# Substitutions in an antibody Fv against an AcrR family regulator

The target is an AcrR family DNA-binding transcriptional regulator from Amycolatopsis.

Target sequence: MSEGLRAQKKHETRKNISDVATRLFIRNGFEDVTIADIAAEARVAKMTVTNHFPRKEDLVFDIREDFVSWPTALIRDSVFHDTRELYFEALGAEHALVGFSGPGFVRMIKESPVLTNALHELHREREAALTHLLVRRHPEEDLGPTLAAAHLATVLRVLFQEVFDRTLEDEKAIVEELWPLAEQAFDQLEPVYGRY

Starting Fv, with heavy (HC) and light (LC) chains each numbered sequentially: VH: EVQLQESGAELVRPGTSVKMSCKAAGYSSLFYNIGWVKQRPGHGLEWIGDIDPSRGTANYNEKFKGKATLTADTSSSTAYMQLSSLTSEDSALYYCARGPYTSGTKFEYWGQGTLVTVSA VL: DIVMTQSPASLSASVGETVTITCRASENILEELTWYQQKQGKSPQLLVYNADSLAEGVPSRFSGSGSGTQFSLKINSLQPEDFGSYYCQHSLLSPFTFGTGTKLEIK

A model of the two together, with the target as the first chain:
Amino acid sequence: MSEGLRAQKKHETRKNISDVATRLFIRNGFEDVTIADIAAEARVAKMTVTNHFPRKEDLVFDIREDFVSWPTALIRDSVFHDTRELYFEALGAEHALVGFSGPGFVRMIKESPVLTNALHELHREREAALTHLLVRRHPEEDLGPTLAAAHLATVLRVLFQEVFDRTLEDEKAIVEELWPLAEQAFDQLEPVYGRY
Amino acid sequence: EVQLQESGAELVRPGTSVKMSCKAAGYSSLFYNIGWVKQRPGHGLEWIGDIDPSRGTANYNEKFKGKATLTADTSSSTAYMQLSSLTSEDSALYYCARGPYTSGTKFEYWGQGTLVTVSA
Amino acid sequence: DIVMTQSPASLSASVGETVTITCRASENILEELTWYQQKQGKSPQLLVYNADSLAEGVPSRFSGSGSGTQFSLKINSLQPEDFGSYYCQHSLLSPFTFGTGTKLEIK
């Protein structure tokens, strides 16, 4: 009872802080909002904010743990084929993990060097997670697993950026138009890396 | 094709509870939340909350905290909503709906609705 | 809570006319607005998301526009099947409240 209830209450506090931050970022701009501003508006201590969100940019990327551990947490058999399957499932769902967000949030990210750098770091961490998994699965190989992870992560990152770019261009059919391009990207990797 | 099937109509007395279900068929997806929406005759739509069935985490409209409890059973692809301490204000049609994982909105698919009638 | 106010509450129009329904948010919601159509006795159906993106299968006579706090749904050349109720909903922050609704009736 206490462990389940405590987890639920923590989720609610984190969401309140995130919602307050979002309102302030929209109202005042990302750069002009401080942790102290967020704490005051959310009616919590600054330490409470930083315990949930160590850095200000973490308030924008509140799916960080899901972003970094996806797809590795969901892979069962083939890293390549399971990642491909998960990508298309997420693409069809217009999921944030593959780049879908409202135009306003996309603009906020692209206009901030801090947020842009944070997004680059998220992609690097996802690549590191894929690399760690593939190296563990293929301990006898040299650079092969590392190169496979790098190429797979690059495809994910490039496709993510395409969603961002097309969102800012107000493209109406992103899923339909990106789908065949994504198929081509994975098809190009499969002859070399499909065995992973 | 995604289909959401809700449980049947309920006629219940004030002060009791009711639990309704929403079963997803056709597709099971890690990336979709189940939302719940109230509609009273002559009134609009009210967002109650949503649940991530894979994690069991729910997000509530504060107006419905203490009234509604959202749960899910991933093994049966079924989401549940329990309404407690029923009053005549709870007489309504209750929809479940499916949207993208992160929004709890943009409901692409809707159940047919569960009619709840609270009568003395 | 973000309050969504629709106008008009009801509207009478003839087949072939063009109508515009508006939705106002109590605070800036960027482009995070969805429109639904609900025909009598049916579940709601998605029409527009992200303020101006038509859902799959929605006729091009529907168009959405707006950002920030002011949004519109325009229906060109009304057809008999377009009569019913229309609701907006924001998707910025929970609770994801619906607008007050607009009933579109045949004149």
């Amino acid at each position: 009872m206490s462990e389940g209830l405590r987890a639920q209450k923590k989720h609610e506090t984190r969401k309140n802080i995130s919602d307050v931050a979002t309102r302030l970022f929209i109202r005042n701009g990302f750069e002009d909002v401080t942790i102290a501003d967020i704490a005051a508006e959310a009616r919590v201590a600054k330490m409470t904010v930083t315990n949930h969100f160590p850095r200000k940019e973490d308030l924008v990327f509140d799916i960080r743990e899901d972003f970094v551990s996806w797809p590795t947490a969901l892979i069962r058999d083939s890293v390549f084929h399971d990642t491909r399957e998960l990508y298309f499932e997420a693409l069809g769902a217009e999921h944030a993990l593959v780049g879908f967000s409202g135009p306003g949030f996309v603009r906020m990210i692209k206009e901030s060097p801090v947020l842009t750098n944070a997004l680059h770091e998220l992609h690097r961490e996802r690549e590191a997670a894929l690399t760690h998994l593939l190296v563990r699965r293929h301990p006898e190989e040299d650079l092969g697993p590392t190169l496979a992870a790098a190429h797979l992560a690059t495809v994910l990152r490039v496709l993510f950026q395409e969603v961002f770019d097309r969102t800012l261009e107000d493209e109406k059919a992103i899923v339909e138009e990106l789908w065949p391009l994504a198929e081509q990207a994975f098809d190009q990797l499969e002859p070399v890396y499909g065995r992973y | 094709e995604v289909q959401l099937q809700e449980s049947g109509a309920e006629l219940v007395r004030p002060g009791t509870s009711v639990k309704m279900s929403c079963k997803a068929a056709g597709y099971s997806s890690l990336f979709y939340n189940i939302g719940w929406v109230k509609q009273r005759p002559g009134h609009g739509l009210e967002w109650i909350g949503d649940i991530d069935p894979s994690r069991g985490t729910a997000n509530y409209n504060e107006k419905f905290k203490g009234k509604a409890t959202l749960t899910a059973d991933t093994s049966s692809s079924t989401a549940y909503m329990q309404l407690s301490s029923l009053t005549s204000e709870d007489s309504a049609l209750y929809y479940c709906a499916r949207g993208p994982y992160t929004s709890g909105t943009k409901f692409e698919y809707w159940g047919q609705g569960t009619l709840v009638t609270v009568s003395a | 809570d973000i309050v969504m106010t629709q106008s008009p509450a009801s509207l009478s129009a003839s087949v072939g006319e063009t109508v515009t329904i508006t939705c106002r948010a109590s605070e800036n919601i960027l482009e995070e607005l969805t429109w639904y159509q609900q025909k009598q006795g049916k579940s709601p159906q998605l029409l527009v998301y992200n303020a101006d993106s038509l859902a799959e299968g929605v006729p091009s006579r529907f168009s959405g526009s707006g950002s920030g706090t002011q949004f519109s749904l325009k229906i060109n050349s009304l057809q008999p099947e377009d009569f019913g109720s229309y609701y907006c909903q924001h998707s910025l922050l929970s609770p994801f409240t619906f607008g007050t609704g607009t009933k579109l009736e045949i004149k």

All structures and binding changes described here are computed predictions, not laboratory measurements.

## HC L30M

With HC L30M, predicted binding is unchanged. HC Leu30 rests against target Leu74, and methionine makes the same contact, so either hydrophobic side chain seems to serve. The starting Fv remains the parent sequence.

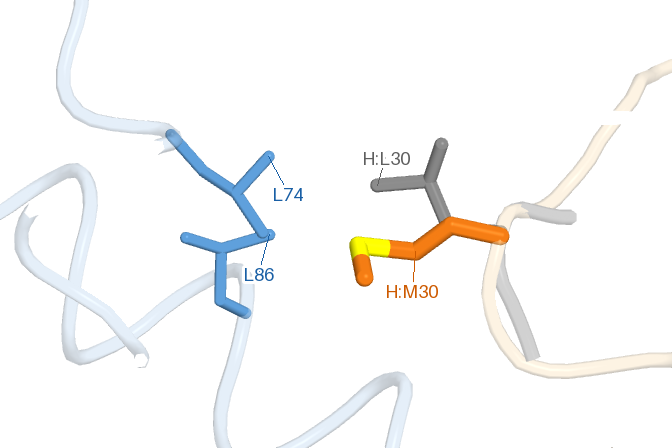
HC L30M near target Leu74 and Leu86, with the old side chain gray, the new one orange and target residues blue. Each close-up shows one of several predicted models, with close polar atoms joined by dashes; the text goes by what most predictions agree on, which may be fewer bonds.

## HC R55P

HC R55P leaves predicted binding about where it was and is not kept. Proline gives up the salt bridge from HC Arg55 to target Asp66, while target Lys15 trades its contact with HC Asn59 for a hydrogen bond to the LC Ser94 backbone. The bridge is either dispensable or compensated for.

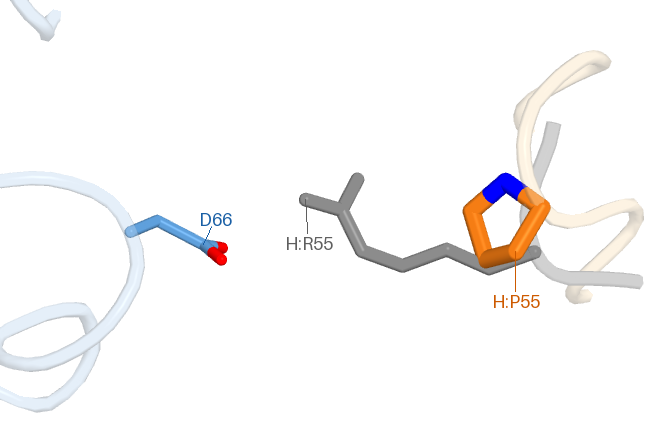
HC R55P with target Asp66.

## HC G104S

The HC G104S mutant shows no real change in predicted binding and is set aside. Neither glycine nor serine holds a lasting contact with the target from this CDR-H3 position. Target Lys15 again switches from HC Asn59 to LC Ser94, so that rearrangement is not specific to one substitution.

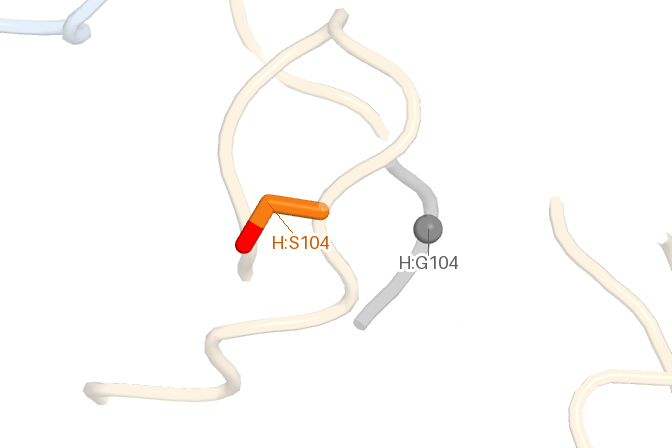
HC G104S, with the old binder overlaid on the new pose and no target residue near enough to draw.

## HC Y101Q

With HC Y101Q, the modelled interface improves. The CDR-H3 tyrosine hydrogen-bonds to target Asp66 and leans against target His95. Glutamine lets go of Asp66 but both touches and hydrogen-bonds to His95, and the HC Ala58 backbone gains a hydrogen bond to target Gln8. A slimmer, flexible amide may suit the histidine better than a ring does. This mutant becomes the parent sequence.

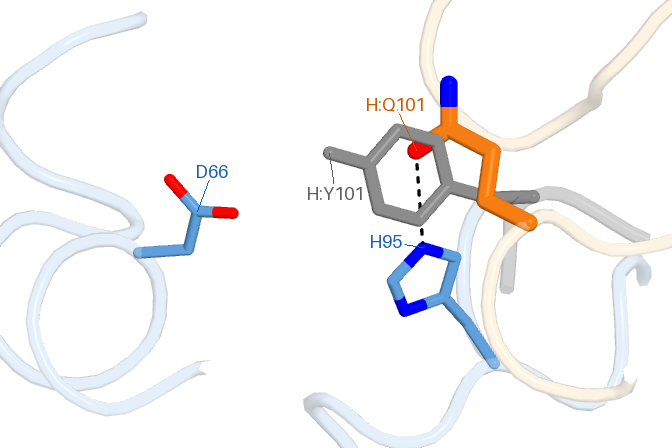
HC Y101Q with target Asp66 and His95.

## LC L93N

LC L93N is expected to hurt binding severely and is discarded. In CDR-L3, the leucine lies across target Asp19, Thr22 and Arg23, whereas the mutant cannot be placed reliably on the target. Although these residues are polar, their carbon atoms offer a packing surface, which probably suits a hydrophobic side chain better than an amide.

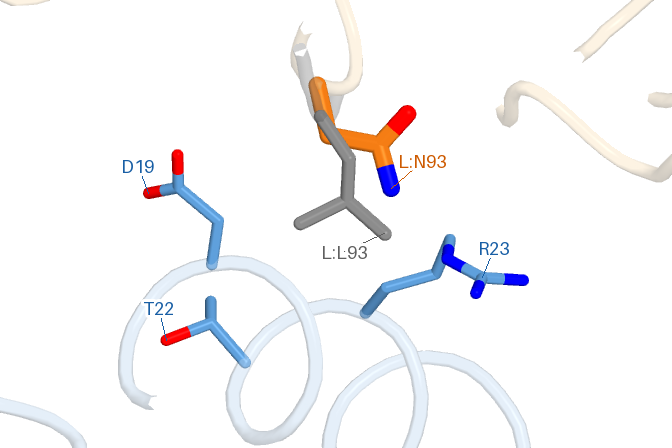
LC L93N with target Asp19, Thr22 and Arg23.

## LC D52A

Predicted binding holds steady with LC D52A, and the parent sequence stays. The CDR-L2 aspartate forms a salt bridge and a backbone hydrogen bond with target Lys172, but also sits near the like charge of target Asp170. Alanine loses attraction and repulsion together, and the two may roughly cancel.

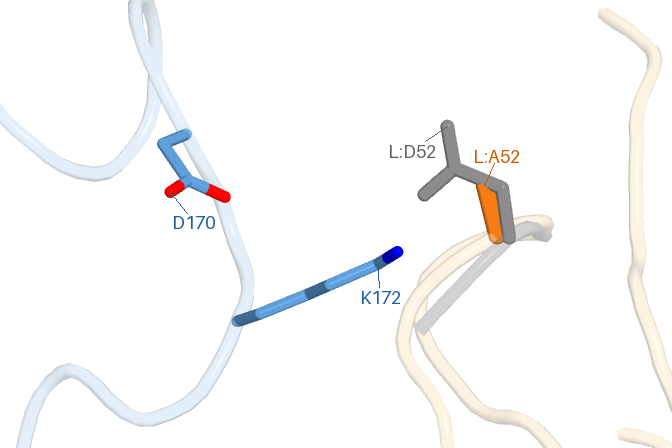
LC D52A with target Asp170 and Lys172.

## HC R55Y

HC R55Y makes little difference to predicted binding and is not adopted. Tyrosine exchanges the salt bridge with target Asp66 for a glancing contact with target Leu74. Elsewhere, the LC Ser94 backbone bonds to target Lys15, while contacts with target Gln8, His11 and Pro103 lapse. As with proline, the Asp66 bridge appears optional.

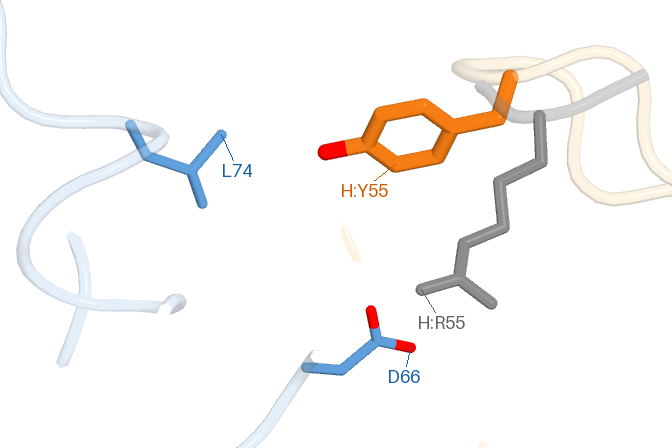
HC R55Y with target Asp66 and Leu74.

## LC E32Q

For LC E32Q, predicted binding is improved. Glutamate only grazes target Gly102 and Phe105, and glutamine adds just a light touch on Ser101. Neighbouring LC Glu31 gains contact with target Gly102 but loses its salt bridge to Arg107, and LC Tyr49 gains a hydrogen bond to target Glu94. Removing a charge with no evident partner may help CDR-L1 settle against the target. The mutant is the new parent sequence.

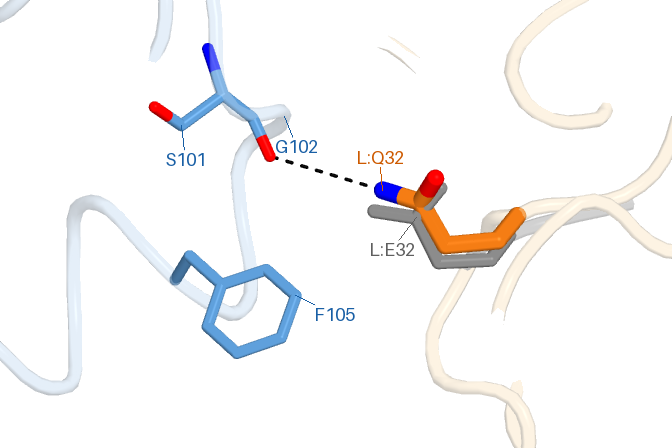
LC E32Q with target Ser101, Gly102 and Phe105.

## HC Y32V with LC E31L, Y49P and D52R

Combining HC Y32V with LC E31L, Y49P and D52R makes the modelled interface deteriorate sharply. HC Val32 scarcely reaches target Ala93, which tyrosine covered. LC Leu31 still meets target Pro103 but loses Gly102 and the hydrogen bond to the Gly104 backbone. LC Pro49 gives up target Glu94, and LC Arg52 finds no stable partner to replace target Lys172.

The Fv also shifts, separating HC Thr102 from target Ala96 and HC Lys106 from target Glu94. No single substitution can be blamed, and none is kept.

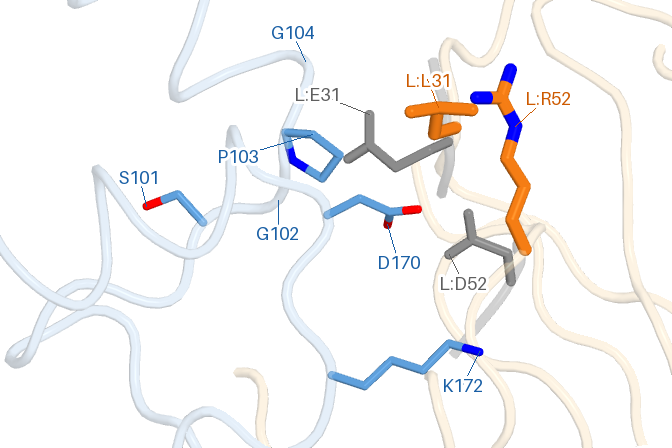
LC E31L and D52R with target Ser101, Gly102, Pro103, Gly104, Asp170 and Lys172.

## HC F31A, R55N and T57N with LC E27W

When HC F31A, R55N and T57N accompany LC E27W, predicted binding is greatly reduced, and the mutant is dropped. It has no dependable modelled orientation. In the parent sequence, HC Phe31 nestles among target Trp70, Glu89, Ala90 and His95, and HC Thr57 touches target His11. HC Arg55 and LC Glu27 form salt bridges with target Asp66 and Arg23, respectively. Losing the phenyl ring is a plausible cause, since alanine fills far less space, but it is not tested alone.

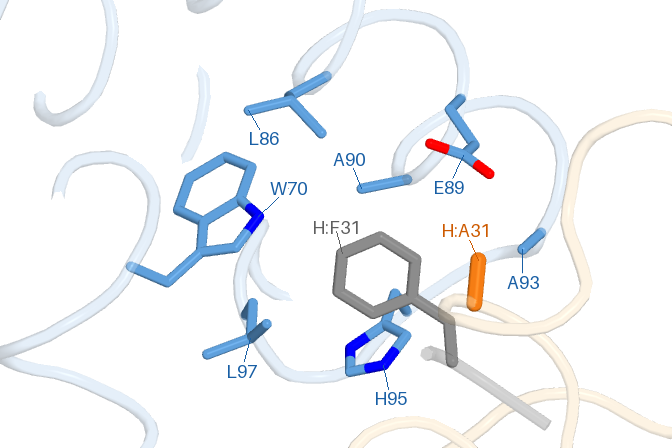
HC F31A with target Trp70, Leu86, Glu89, Ala90, Ala93, His95 and Leu97.

## LC D52N

LC D52N is expected neither to help nor to hurt, so the parent sequence stands. Asparagine replaces the salt bridge to target Lys172 with a hydrogen bond and removes the charge beside target Asp170. LC Glu27 also gains packing against target Arg23. As with alanine, lost attraction may balance relieved repulsion.

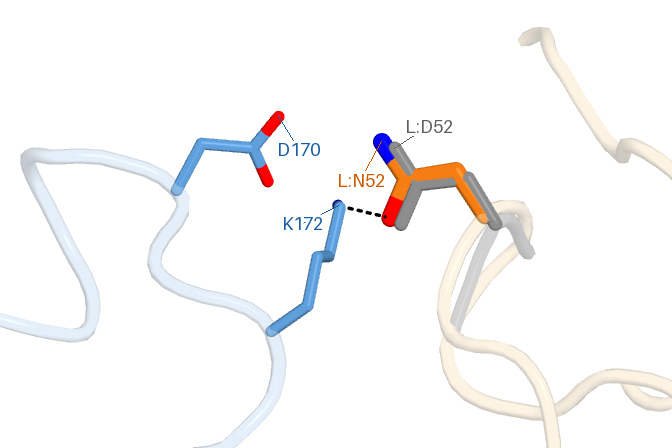
LC D52N with target Asp170 and Lys172.

## HC T102G

After HC T102G, predicted binding is essentially unchanged, and threonine stays. It lies against target His95 and Ala96 and hydrogen-bonds to the Ala96 backbone, while glycine retains none of this. The contacts do not explain why the loss costs so little.

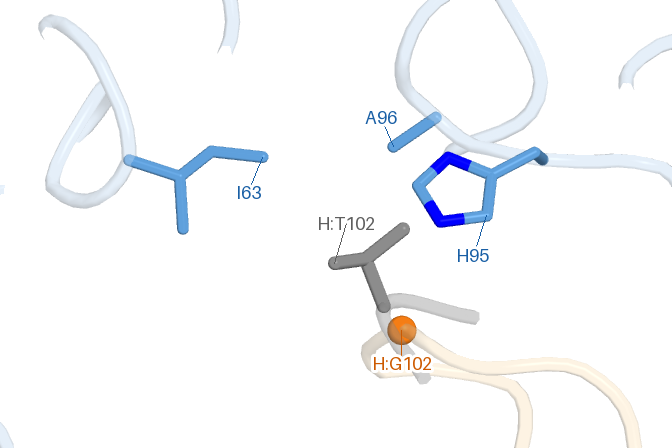
HC T102G with target Ile63, His95 and Ala96.

## LC S53N

LC S53N has no clear effect on predicted binding and is left behind. Serine and asparagine both just brush target Lys172, suggesting a peripheral position. HC Gln101 gains packing with target His95, while HC Thr102 loses its hold on target Ala96.

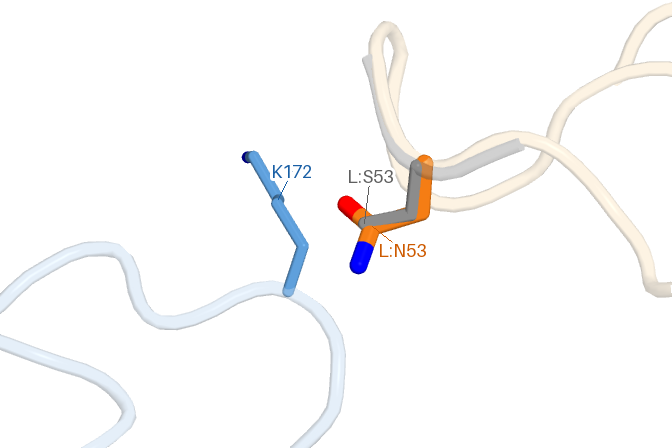
LC S53N with target Lys172.

## HC N59V

With HC N59V, the modelled interface fares about the same, and the parent sequence is retained. Asparagine hydrogen-bonds to target His11 and touches target Lys15, but valine does neither. HC Thr57 and Ala58 also release target His11 and Gln8. This edge of CDR-H2 apparently contributes little.

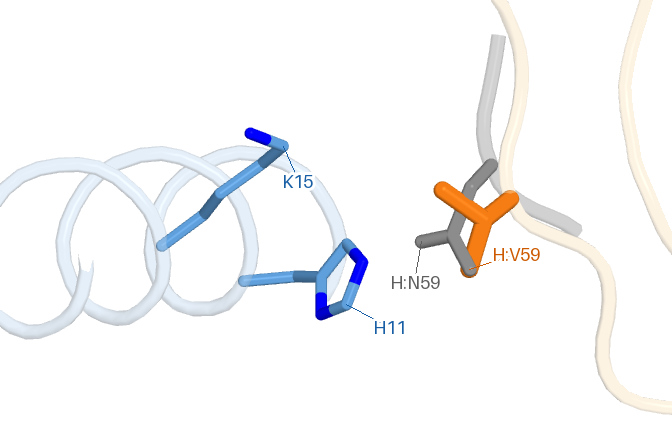
HC N59V with target His11 and Lys15.

## HC R55K and E108D with LC D52N and F96Y

Together, HC R55K, HC E108D, LC D52N and LC F96Y are expected to help binding, and all enter the parent sequence. HC Lys55 preserves the salt bridge to target Asp66, and HC Asp108, like the glutamate before it, has no lasting target contact. LC Asn52 hydrogen-bonds to both target Asp170 and Lys172, as an amide can donate and accept. The hydroxyl added at LC Tyr96 allows a hydrogen bond to target Lys15, where phenylalanine had no firm contact.

Nearby, LC Leu92 meets target Thr22 and the LC Ser94 backbone bonds to target Asp19. HC Gln101 gains a backbone hydrogen bond with target His95, while HC Thr102 loses its bond to target Ala96. LC D52N was neutral alone, and the gain cannot be assigned to any one substitution.

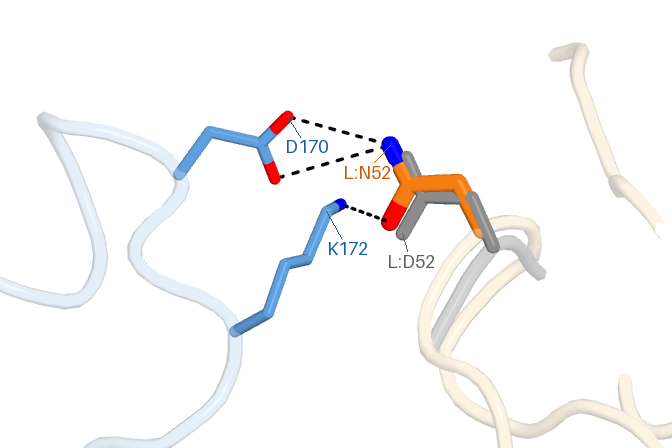
LC D52N with target Asp170 and Lys172.

## HC F31M and K106L with LC L93V and Y96F

The mutant carrying HC F31M and K106L with LC L93V and Y96F is level with the parent sequence in predicted binding and does not replace it. HC Met31 keeps target Glu89, Ala90 and His95, trading Trp70 for Ala93. LC Val93 covers target Asp19, Thr22 and Arg23 as leucine did, supporting the idea that hydrophobic character matters here.

HC Leu106 loses the salt bridge to target Glu94, and LC Phe96 the hydrogen bond to target Lys15. The LC Gln32 and Asn52 bonds to target Ser101 and Asp170 also lapse. New CDR-H3 contacts with target Ala96 and Ser101 may compensate.

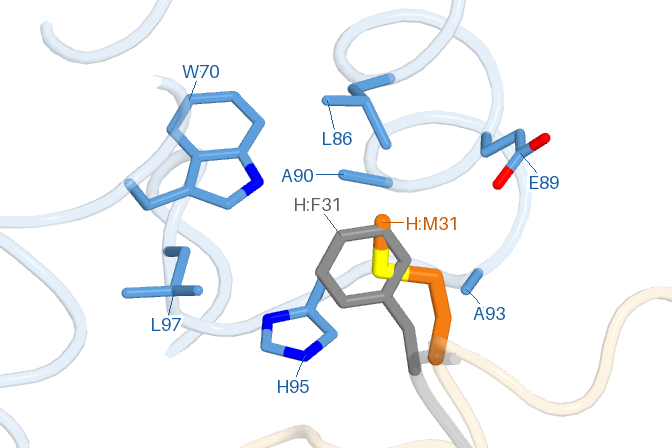
HC F31M with target Trp70, Leu86, Glu89, Ala90, Ala93, His95 and Leu97.

## The resulting Fv

The best design carries HC R55K, Y101Q and E108D with LC E32Q, D52N and F96Y. Its interface is modelled with confidence, and its predicted binding is greatly improved over the starting Fv.

Final sequence: VH: EVQLQESGAELVRPGTSVKMSCKAAGYSSLFYNIGWVKQRPGHGLEWIGDIDPSKGTANYNEKFKGKATLTADTSSSTAYMQLSSLTSEDSALYYCARGPQTSGTKFDYWGQGTLVTVSA VL: DIVMTQSPASLSASVGETVTITCRASENILEQLTWYQQKQGKSPQLLVYNANSLAEGVPSRFSGSGSGTQFSLKINSLQPEDFGSYYCQHSLLSPYTFGTGTKLEIK

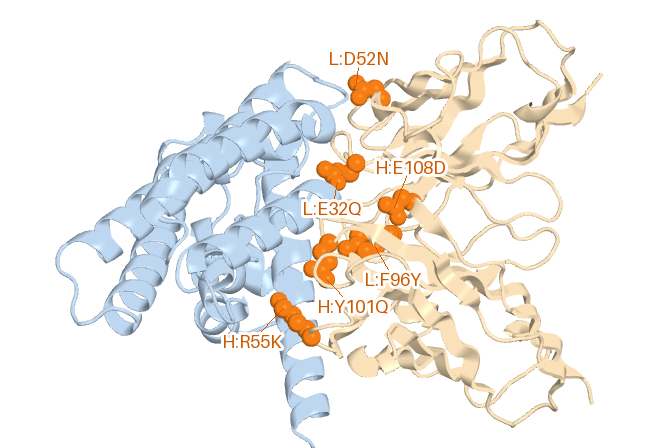
The final complex, with the target pale blue, the binder pale orange and substituted side chains as orange spheres.

## What this target wants from a binder

The predictions favor a hydrophobic side chain, leucine or valine, at LC 93 against target Asp19, Thr22 and Arg23. A sizeable hydrophobic residue also appears to suit HC 31, beside target Glu89, Ala90 and His95, though that evidence comes from combined substitutions. LC Leu30 and Leu92 cover target Ile26 and Phe105 in the final model but were never varied.

Neutral amides are favored at HC 101, facing target His95, and at LC 32, beside target Ser101 and Gly102. LC Asn52 and Tyr96 make plausible hydrogen bonds, but their benefit appears only as part of a group. The salt bridge from HC 55 and the contacts of HC 59 and 102 each seem expendable.

Above all, the predictions argue against asparagine at LC 93. They also advise caution over stripping the bulk from HC 31, or disturbing the contacts of HC Tyr32, LC Glu31 and LC Tyr49 at once.